The binder covers a patch of NADH dehydrogenase subunit E from Clostridia made up of loops, neighboring strands and part of a helix. It is an antibody Fv, with heavy-chain residues marked H: and light-chain residues L:. Residues without a prefix belong to the target, and numbering runs sequentially along each chain, not by an antibody scheme. All structures and outcomes here are computed predictions, not measurements.

Target: MKVQICIGSSCHLRGSETIVKTFNRLLKEEKLEAQVELCGSFCMGACSKGVSVKIGENIYHVKPEDAEDFFREVIRKEAAR

Starting design, the first running best: VH: QVQLQESGPGLVKPSETLSLTCTVSGFSVSGSYWHWVRQAPGKGLEWLGVIFSVGLTQYNTPFTSRLTISVDTSKNQFSLKLSSVTAADTAVYYCAREDDDALSHWGQGTLVTVSS VL: EIVLTQSPDFQSVTPKEKVTITCRASQSVRNYLHWYQQKPDQSPKLLIKHVTELVSGIPSRFSGSGSGTDFTLTINSLEAEDAATYYCQQQFGDSLTFGQGTKLEIK

Predicted complex (target, then binder):
Amino acid sequence: MKVQICIGSSCHLRGSETIVKTFNRLLKEEKLEAQVELCGSFCMGACSKGVSVKIGENIYHVKPEDAEDFFREVIRKEAAR
Amino acid sequence: QVQLQESGPGLVKPSETLSLTCTVSGFSVSGSYWHWVRQAPGKGLEWLGVIFSVGLTQYNTPFTSRLTISVDTSKNQFSLKLSSVTAADTAVYYCAREDDDALSHWGQGTLVTVSS
Amino acid sequence: EIVLTQSPDFQSVTPKEKVTITCRASQSVRNYLHWYQQKPDQSPKLLIKHVTELVSGIPSRFSGSGSGTDFTLTINSLEAEDAATYYCQQQFGDSLTFGQGTKLEIK
Repeated sequence: MKVQICIGSSCHLRGSETIVKTFNRLLKEEKLEAQVELCGSFCMGACSKGVSVKIGENIYHVKPEDAEDFFREVIRKEAAR
Repeated sequence: QVQLQESGPGLVKPSETLSLTCTVSGFSVSGSYWHWVRQAPGKGLEWLGVIFSVGLTQYNTPFTSRLTISVDTSKNQFSLKLSSVTAADTAVYYCAREDDDALSHWGQGTLVTVSS
Repeated sequence: EIVLTQSPDFQSVTPKEKVTITCRASQSVRNYLHWYQQKPDQSPKLLIKHVTELVSGIPSRFSGSGSGTDFTLTINSLEAEDAATYYCQQQFGDSLTFGQGTKLEIK
């Protein structure tokens, strides 16, 4: 599955780098690297609510401090389907 | 002053992998977004993909199965690999730096010809 | 994919005339629309970013306008050195696309 993370200027200022590092670490720890591909996207709007993360047709706004919980509650569950 | 310079073979055989490197000077490759764009002879500009310094990428849809963009921070370079090339991949290849959502700095371009 | 359609494809123009090039997006790209100039055998050169922001060092005869899906590049007294191909470019969401280009030649 693909997880798209916004790499636009606004999302960069809101911690997209931290979110990418956290997701990569958790993918390795949970051995999900074969099931989940991280990729970037350009600005998707509404970056003031957090870094935009797209999975399928769903767009989420993730703050750096919530990255681990988001991974476990959303990404890991979607990878198990 | 940020400068970009493409390098790599000018001739690639069909079915092989096209491999190019962009050397960045005057700016850290870790500090920006880096793009590859190509232009077939007499044609318009075609975006291939982008890499953010932490290894996150986005590729243009037709290229997702053939394209890899990577960064080498120790050499201050980023690279393109395009597998399984055909004559349709003959083009001038540009590397470019994204600044403030726009492609502000471009390399001079390198012609790659796919021919037997 | 967001398609950018430029008009015209080609225009032959007289020096000192006003030139207008249009770019229409198939979906809204908000203000993530930029303009480039490419002279023969040269790299593209950024002219205008975010629809209206003139890049440092670009002559003030160049201007941009529009929003959403309809955008315009204006050259307000064409000079001989402005003979080139002009591209609009968007990067909104999951795509980056260029218009097909508009070639300007001097009569």

## Variant 1

H:V50 rests against target F42, while L:R30 grazes G45 and A46. Could H:V50Y/L:R30V cost the binder some of its grip?

Result: Yes, the predicted grip loosens, and the starting design stays. No reliable pose emerges. Tyrosine may crowd F42, though either edit could be responsible.

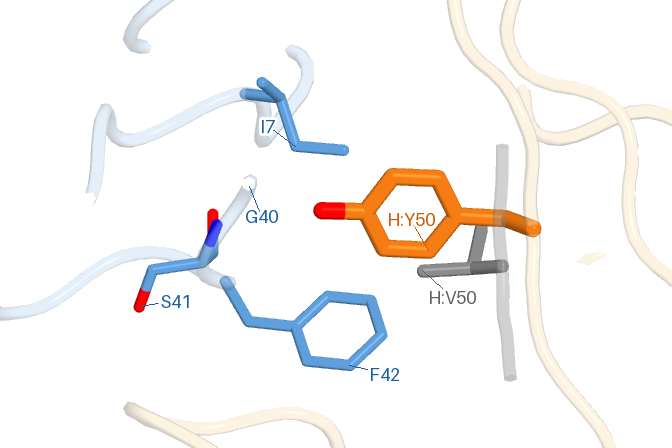
H:V50Y with target I7, G40, S41 and F42, showing the old side chain in gray, the new in orange and target residues in blue. Only one of the repeated predictions is pictured each time, with dashes for its possible hydrogen bonds; the description keeps to bonds found in a majority of the models.

## Variant 2

H:D101 hydrogen-bonds to S9, and L:L96 lies against F42. Where does H:D101S/L:L96G land relative to the running best?

Result: Below it in predicted binding, so neither edit is kept. The binder's placement is uncertain. Serine may not reach S9, and glycine leaves no side chain to cover F42.

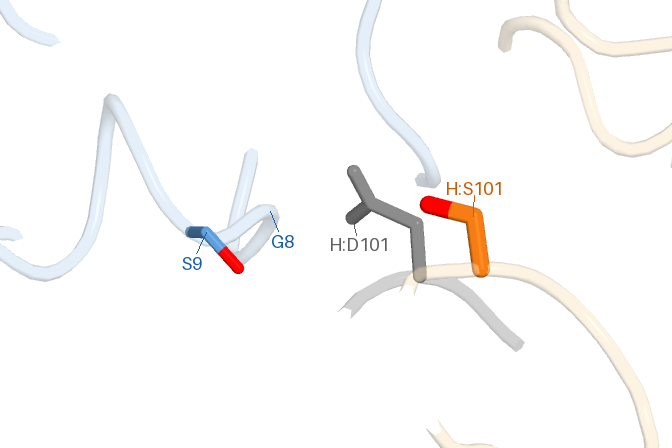
H:D101S with target G8 and S9.

## Variant 3

H:V54 contacts E17 and V20 on the target helix, H:D100 brushes S9, and L:S95 brushes F42. May I ask whether H:V54W/H:D100E/L:S95D reduces the binder's hold?

Result: Yes, the predicted hold is reduced, and the edits are dropped. There is no dependable pose to inspect, but tryptophan may be too bulky beside the helix.

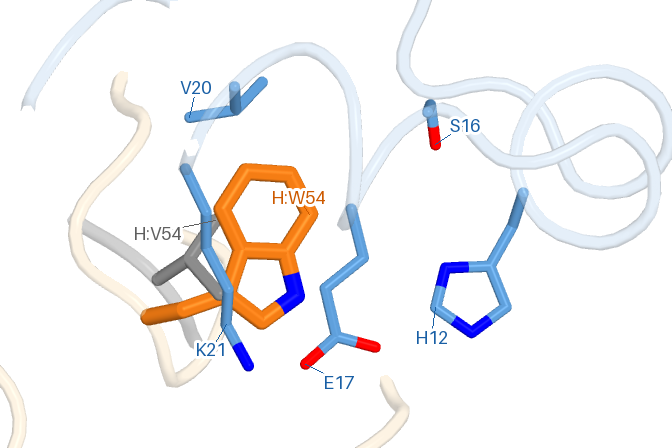
H:V54W with target H12, S16, E17, V20 and K21.

## Variant 4

H:Q58 sits against G40, and L:R30 only skims G45 and A46. Could H:Q58N/L:R30S weaken the grip?

Result: No, the predicted grip tightens, and this becomes the running best. H:N58 still meets G40, while L:S30 has no lasting target contact. A shorter amide or the removal of a little-used positive charge may help, but the contacts do not explain the gain.

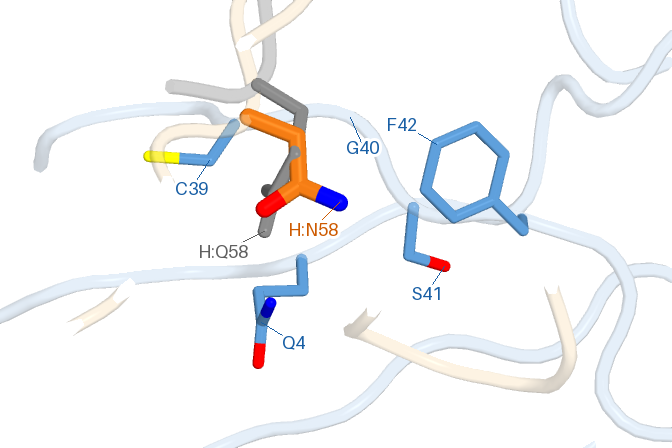
H:Q58N with target Q4 and C39 through F42.

## Variant 5

H:N58 touches G40, and L:Q91, in CDR-L3, presses against F42. Where does H:N58Q/L:Q91A land relative to the running best?

Result: Far below it in the prediction, so variant 4 stays. No trustworthy pose forms. Since the starting design accommodates H:Q58, suspicion falls more on alanine, which offers F42 less surface.

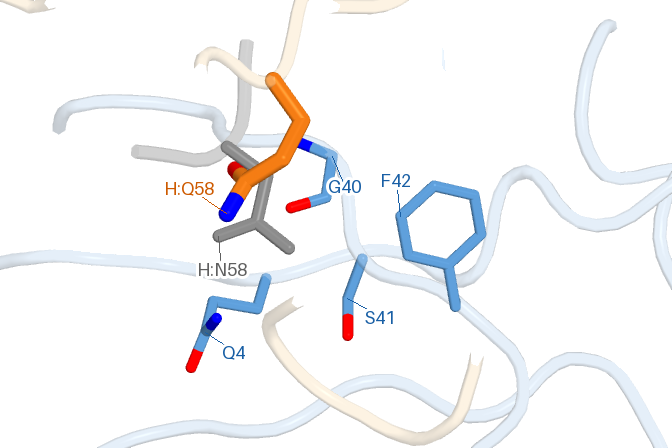
H:N58Q with target Q4, G40, S41 and F42.

## Variant 6

H:L56 nestles among I7, V20, L38, C39 and G40. In CDR-H3, H:E98 hydrogen-bonds to S9, and H:D101 to both S9 and S10. Does H:L56W/H:E98F/H:D101N reduce the hold?

Result: Yes, the predicted hold falls sharply, and the edits are discarded. The pose is unresolved. Tryptophan may overfill the leucine's hydrophobic site, while phenylalanine cannot reproduce the glutamate's hydrogen bond.

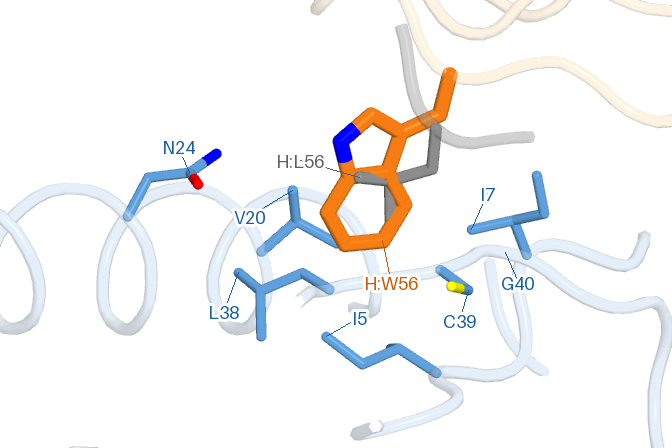
H:L56W with target I5, I7, V20 and L38 through G40.

## Variant 7

H:E98 hydrogen-bonds to S9, and L:Q91 borders F42. Could H:E98L/L:Q91G cost the binder some grip?

Result: Yes, the modelled grip loosens, and variant 4 remains. H:L98 merely grazes I7, as L:G91 does F42 and C43. L:G93 gains a backbone hydrogen bond to S41, but H:Y33 loses its packing with G8, H:V50 with F42 and H:L56 with I7. Removing a polar contact and a supporting side chain may loosen the wider fit.

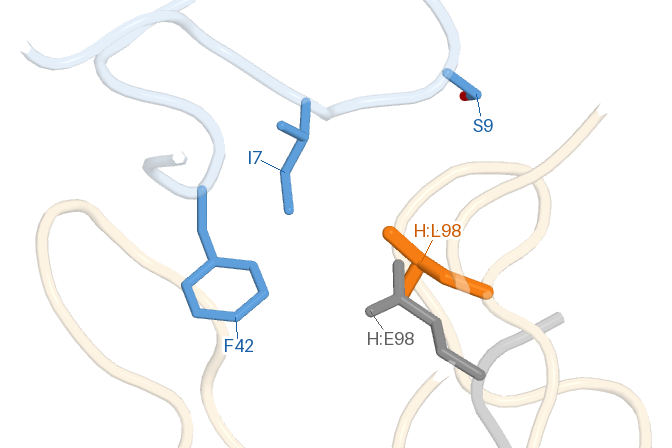
H:E98L with target I7, S9 and F42.

## Variant 8

H:L56 occupies the hydrophobic patch around I7, V20 and L38, and L:D94 forms a salt bridge with K54. Where does H:L56Y/L:D94K land?

Result: Far below the running best in predicted binding, and it is set aside. No convincing pose appears. Tyrosine may be too large for the patch, and lysine may repel K54.

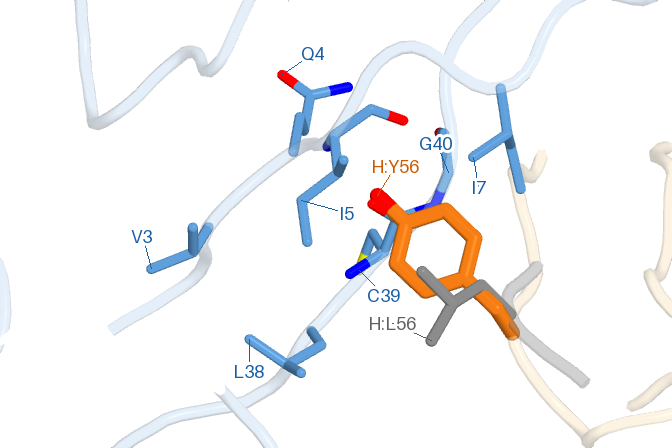
H:L56Y laid onto the earlier design's pose, with target I5, I7 and L38 through G40.

## Variant 9

H:S53 lightly touches E17, L:S30 has no stable target partner, and L:D94 pairs with K54. If I may ask, does H:S53D/L:S30E/L:D94S reduce the hold?

Result: No, the predicted hold becomes firmer, making this the running best. H:D53 makes no steady contact, L:E30 skims G45, and L:S94 brushes Q4, S41 and F42. The salt bridge disappears, as does a hydrogen bond from the H:D101 backbone to S9. The bridge thus seems dispensable, although these contacts leave the improvement unexplained.

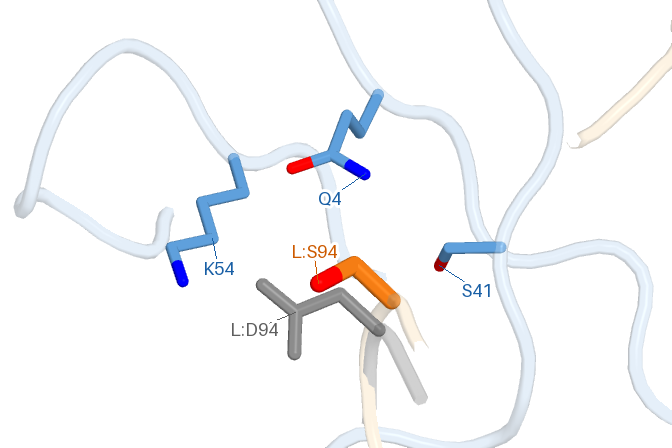
L:D94S with target Q4, S41 and K54.

## Variant 10

H:T57 bonds backbone to backbone with G40, L:S94 brushes Q4, S41 and F42, and L:L96 leans on F42. Could H:T57S/L:S94G/L:L96G loosen the grip?

Result: Yes, the predicted grip loosens greatly, so variant 9 stays. The binder cannot be placed reliably. The glycines may make CDR-L3 too flexible while stripping cover from F42.

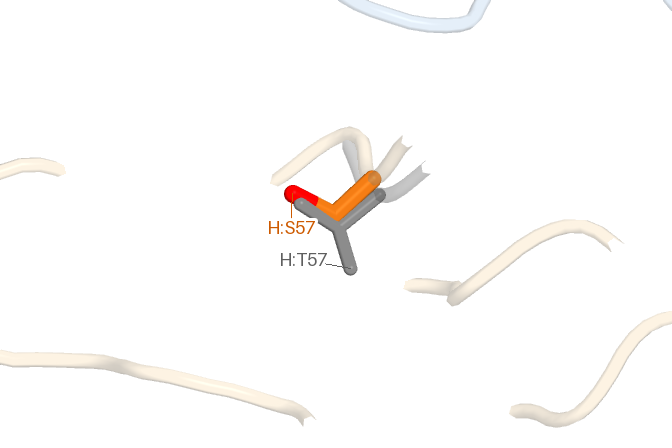
H:T57S, with no target residue close enough to draw.

## Variant 11

L:E30 skims G45, and the backbone of L:G93 hydrogen-bonds to those of F42 and C43. Where does L:E30R/L:G93P stand against the running best?

Result: Far below it in the prediction, and neither edit is retained. L:P93 keeps the F42 bond and touches M44 but loses the C43 bond, and L:F92 leaves G45. Proline lacks a backbone amide hydrogen to donate, which plausibly contributes. New hydrogen bonds from L:R30 to M44, H:N58 to G40 and the H:D101 backbone to S9 do not compensate.

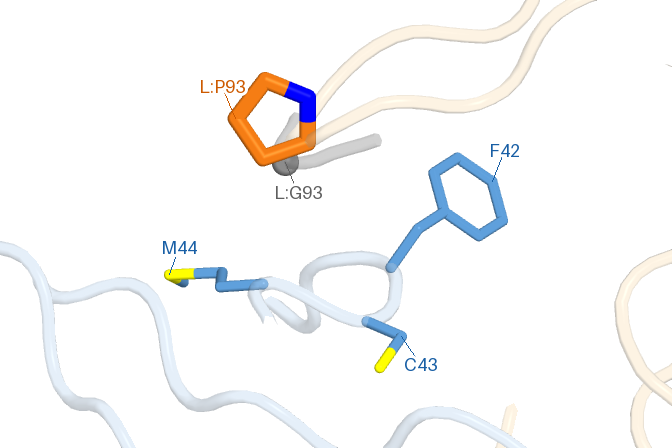
L:G93P with target F42, C43 and M44.

## Variant 12

H:H35 lies against F42, which H:E98 now only just reaches. Does H:H35V/H:E98W reduce the binder's hold?

Result: Yes, the computed hold is reduced, and variant 9 remains. H:W98 settles against F42, but H:V35 loses touch with the target, and H:D53 comes close to the likewise negative E17. The lost histidine contact and possible repulsion may outweigh the new aromatic packing.

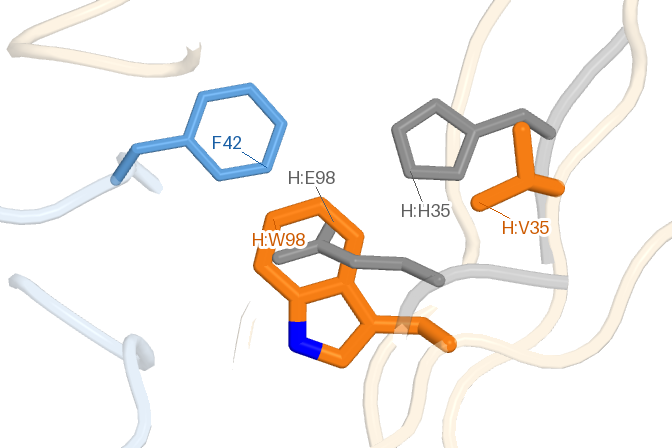
H:E98W and H:H35V with target F42.

## Variant 13

H:T57 pairs with the G40 backbone, H:D100 grazes S9, and L:Q91 flanks F42. Could H:T57L/H:D100S/L:Q91F cost some grip?

Result: Yes, the predicted grip is much weaker, and the edits are dropped. Phenylalanine might crowd F42, but without a credible pose the cause remains open.

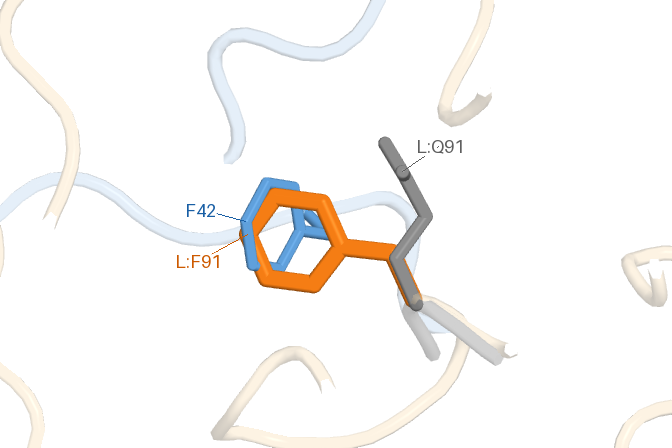
L:Q91F laid onto the earlier design's pose, with target F42.

## Variant 14

In CDR-H1, H:G31 has no steady target contact, while H:Y33 rests on I7 and hydrogen-bonds to its backbone. Where does H:G31E/H:Y33H land relative to the running best?

Result: Far above it in predicted binding, so it becomes the running best. H:H33 keeps the hydrogen bond without the packing, and H:E31 finds no lasting partner. The smaller ring may make that bond with less crowding, though an indirect effect of glutamate cannot be excluded.

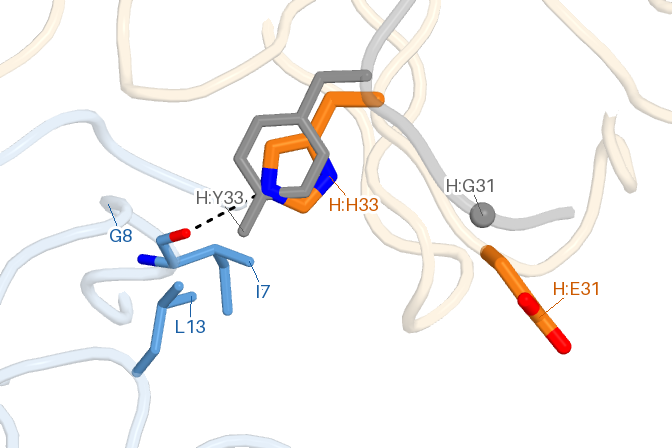
H:Y33H and H:G31E with target I7, G8 and L13.

## Variant 15

H:H33 bonds to the I7 backbone, L:Y32 lies against C43, and L:Q91 against F42. May I ask whether H:H33Y/L:Y32N/L:Q91N reduces the hold?

Result: Yes, the predicted hold weakens, so variant 14 stays. H:Y33 keeps the bond and regains I7 packing, L:N91 still meets F42, and H:N58 settles against G40, but L:N32 scarcely reaches C43. Restoring tyrosine or thinning the C43 contact could account for the loss, though no edit is isolated.

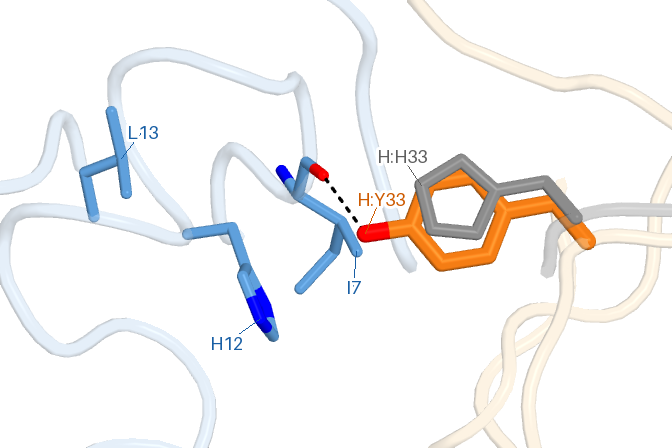
H:H33Y with target I7, H12 and L13.

## Variant 16

H:V50 contacts F42, and H:D101 hydrogen-bonds to the side chain and backbone of S9. Could H:V50L/H:D101P cost the binder some grip?

Result: Yes, the modelled grip loosens, and neither edit is kept. H:L50 still meets F42, and H:N58 gains a bond to the G40 backbone. However, H:P101 disengages and H:H33 loses its I7 bond, so weaker anchoring of this target loop is the likely cost.

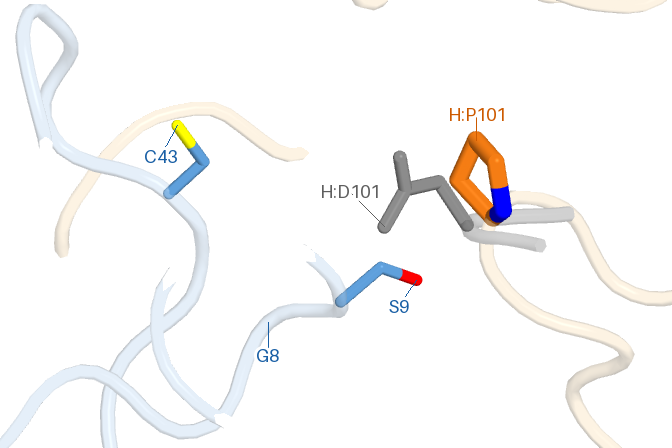
H:D101P with target G8, S9 and C43.

## Variant 17

H:F52 spans I7, G40, S41 and F42, while L:Y32 meets C43 and L:L96 meets F42. Where does H:F52Y/L:Y32R/L:L96P land?

Result: Below the running best in predicted binding, and it is set aside. Each new residue keeps the old partners, H:Y52 adds a bond to the S41 backbone, and H:N58 gains packing with G40. Framework residue H:W47 loses F42, suggesting a disturbed fit around that ring, though the contacts do not identify the responsible edit.

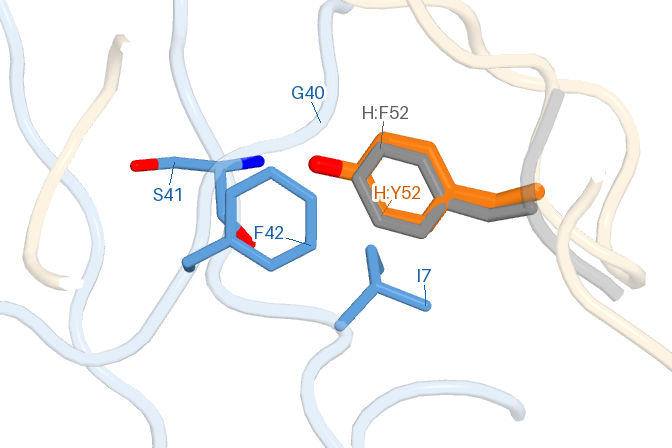
H:F52Y with target I7, G40, S41 and F42.

## The resulting design

Variant 14 is the overall best, with much better predicted binding than the start and a confidently modelled interface. It carries H:G31E/H:Y33H/H:S53D/H:Q58N/L:R30E/L:D94S.

Final design: VH: QVQLQESGPGLVKPSETLSLTCTVSGFSVSESHWHWVRQAPGKGLEWLGVIFDVGLTNYNTPFTSRLTISVDTSKNQFSLKLSSVTAADTAVYYCAREDDDALSHWGQGTLVTVSS VL: EIVLTQSPDFQSVTPKEKVTITCRASQSVENYLHWYQQKPDQSPKLLIKHVTELVSGIPSRFSGSGSGTDFTLTINSLEAEDAATYYCQQQFGSSLTFGQGTKLEIK

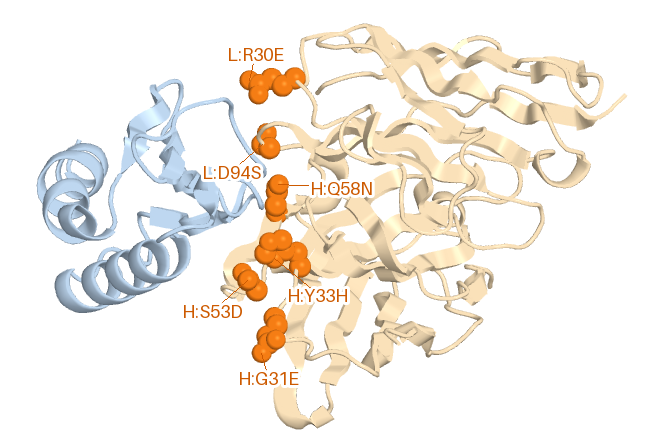
The whole final complex, with the target pale blue, the binder pale orange and side chains that differ from the start as orange spheres.

## What does this target want from a binder?

The predictions favor a close enclosure of target F42 by the rings of H:H35, H:W47 and H:F52, the aliphatic H:V50 and L:L96, and glutamine at L:Q91. Moderate hydrophobic side chains suit H:V54 beside I7 and E17, and H:L56 against I5, V20 and the L38 to G40 strand. Aromatic L:Y32 and L:F92 cover the stretch from C43 to G45.

They also favor hydrogen bonds to the target backbone: histidine at H:H33 for I7, aspartate at H:D101 for S9, and the main chains of H:T57 for G40 and L:G93 for F42 and C43. Acidic residues are accommodated at the peripheral H:E31, H:D53 and L:E30, as are small polar ones at H:N58 and L:S94, with no salt bridge to K54 required.

The predictions argue against large aromatics replacing H:V54 or H:L56, shrinking or enlarging the side chains around F42, proline replacing L:G93 or H:D101, and lysine facing K54. Because every variant combines edits, these preferences are inferences, and added contacts alone are no assurance of better predicted binding.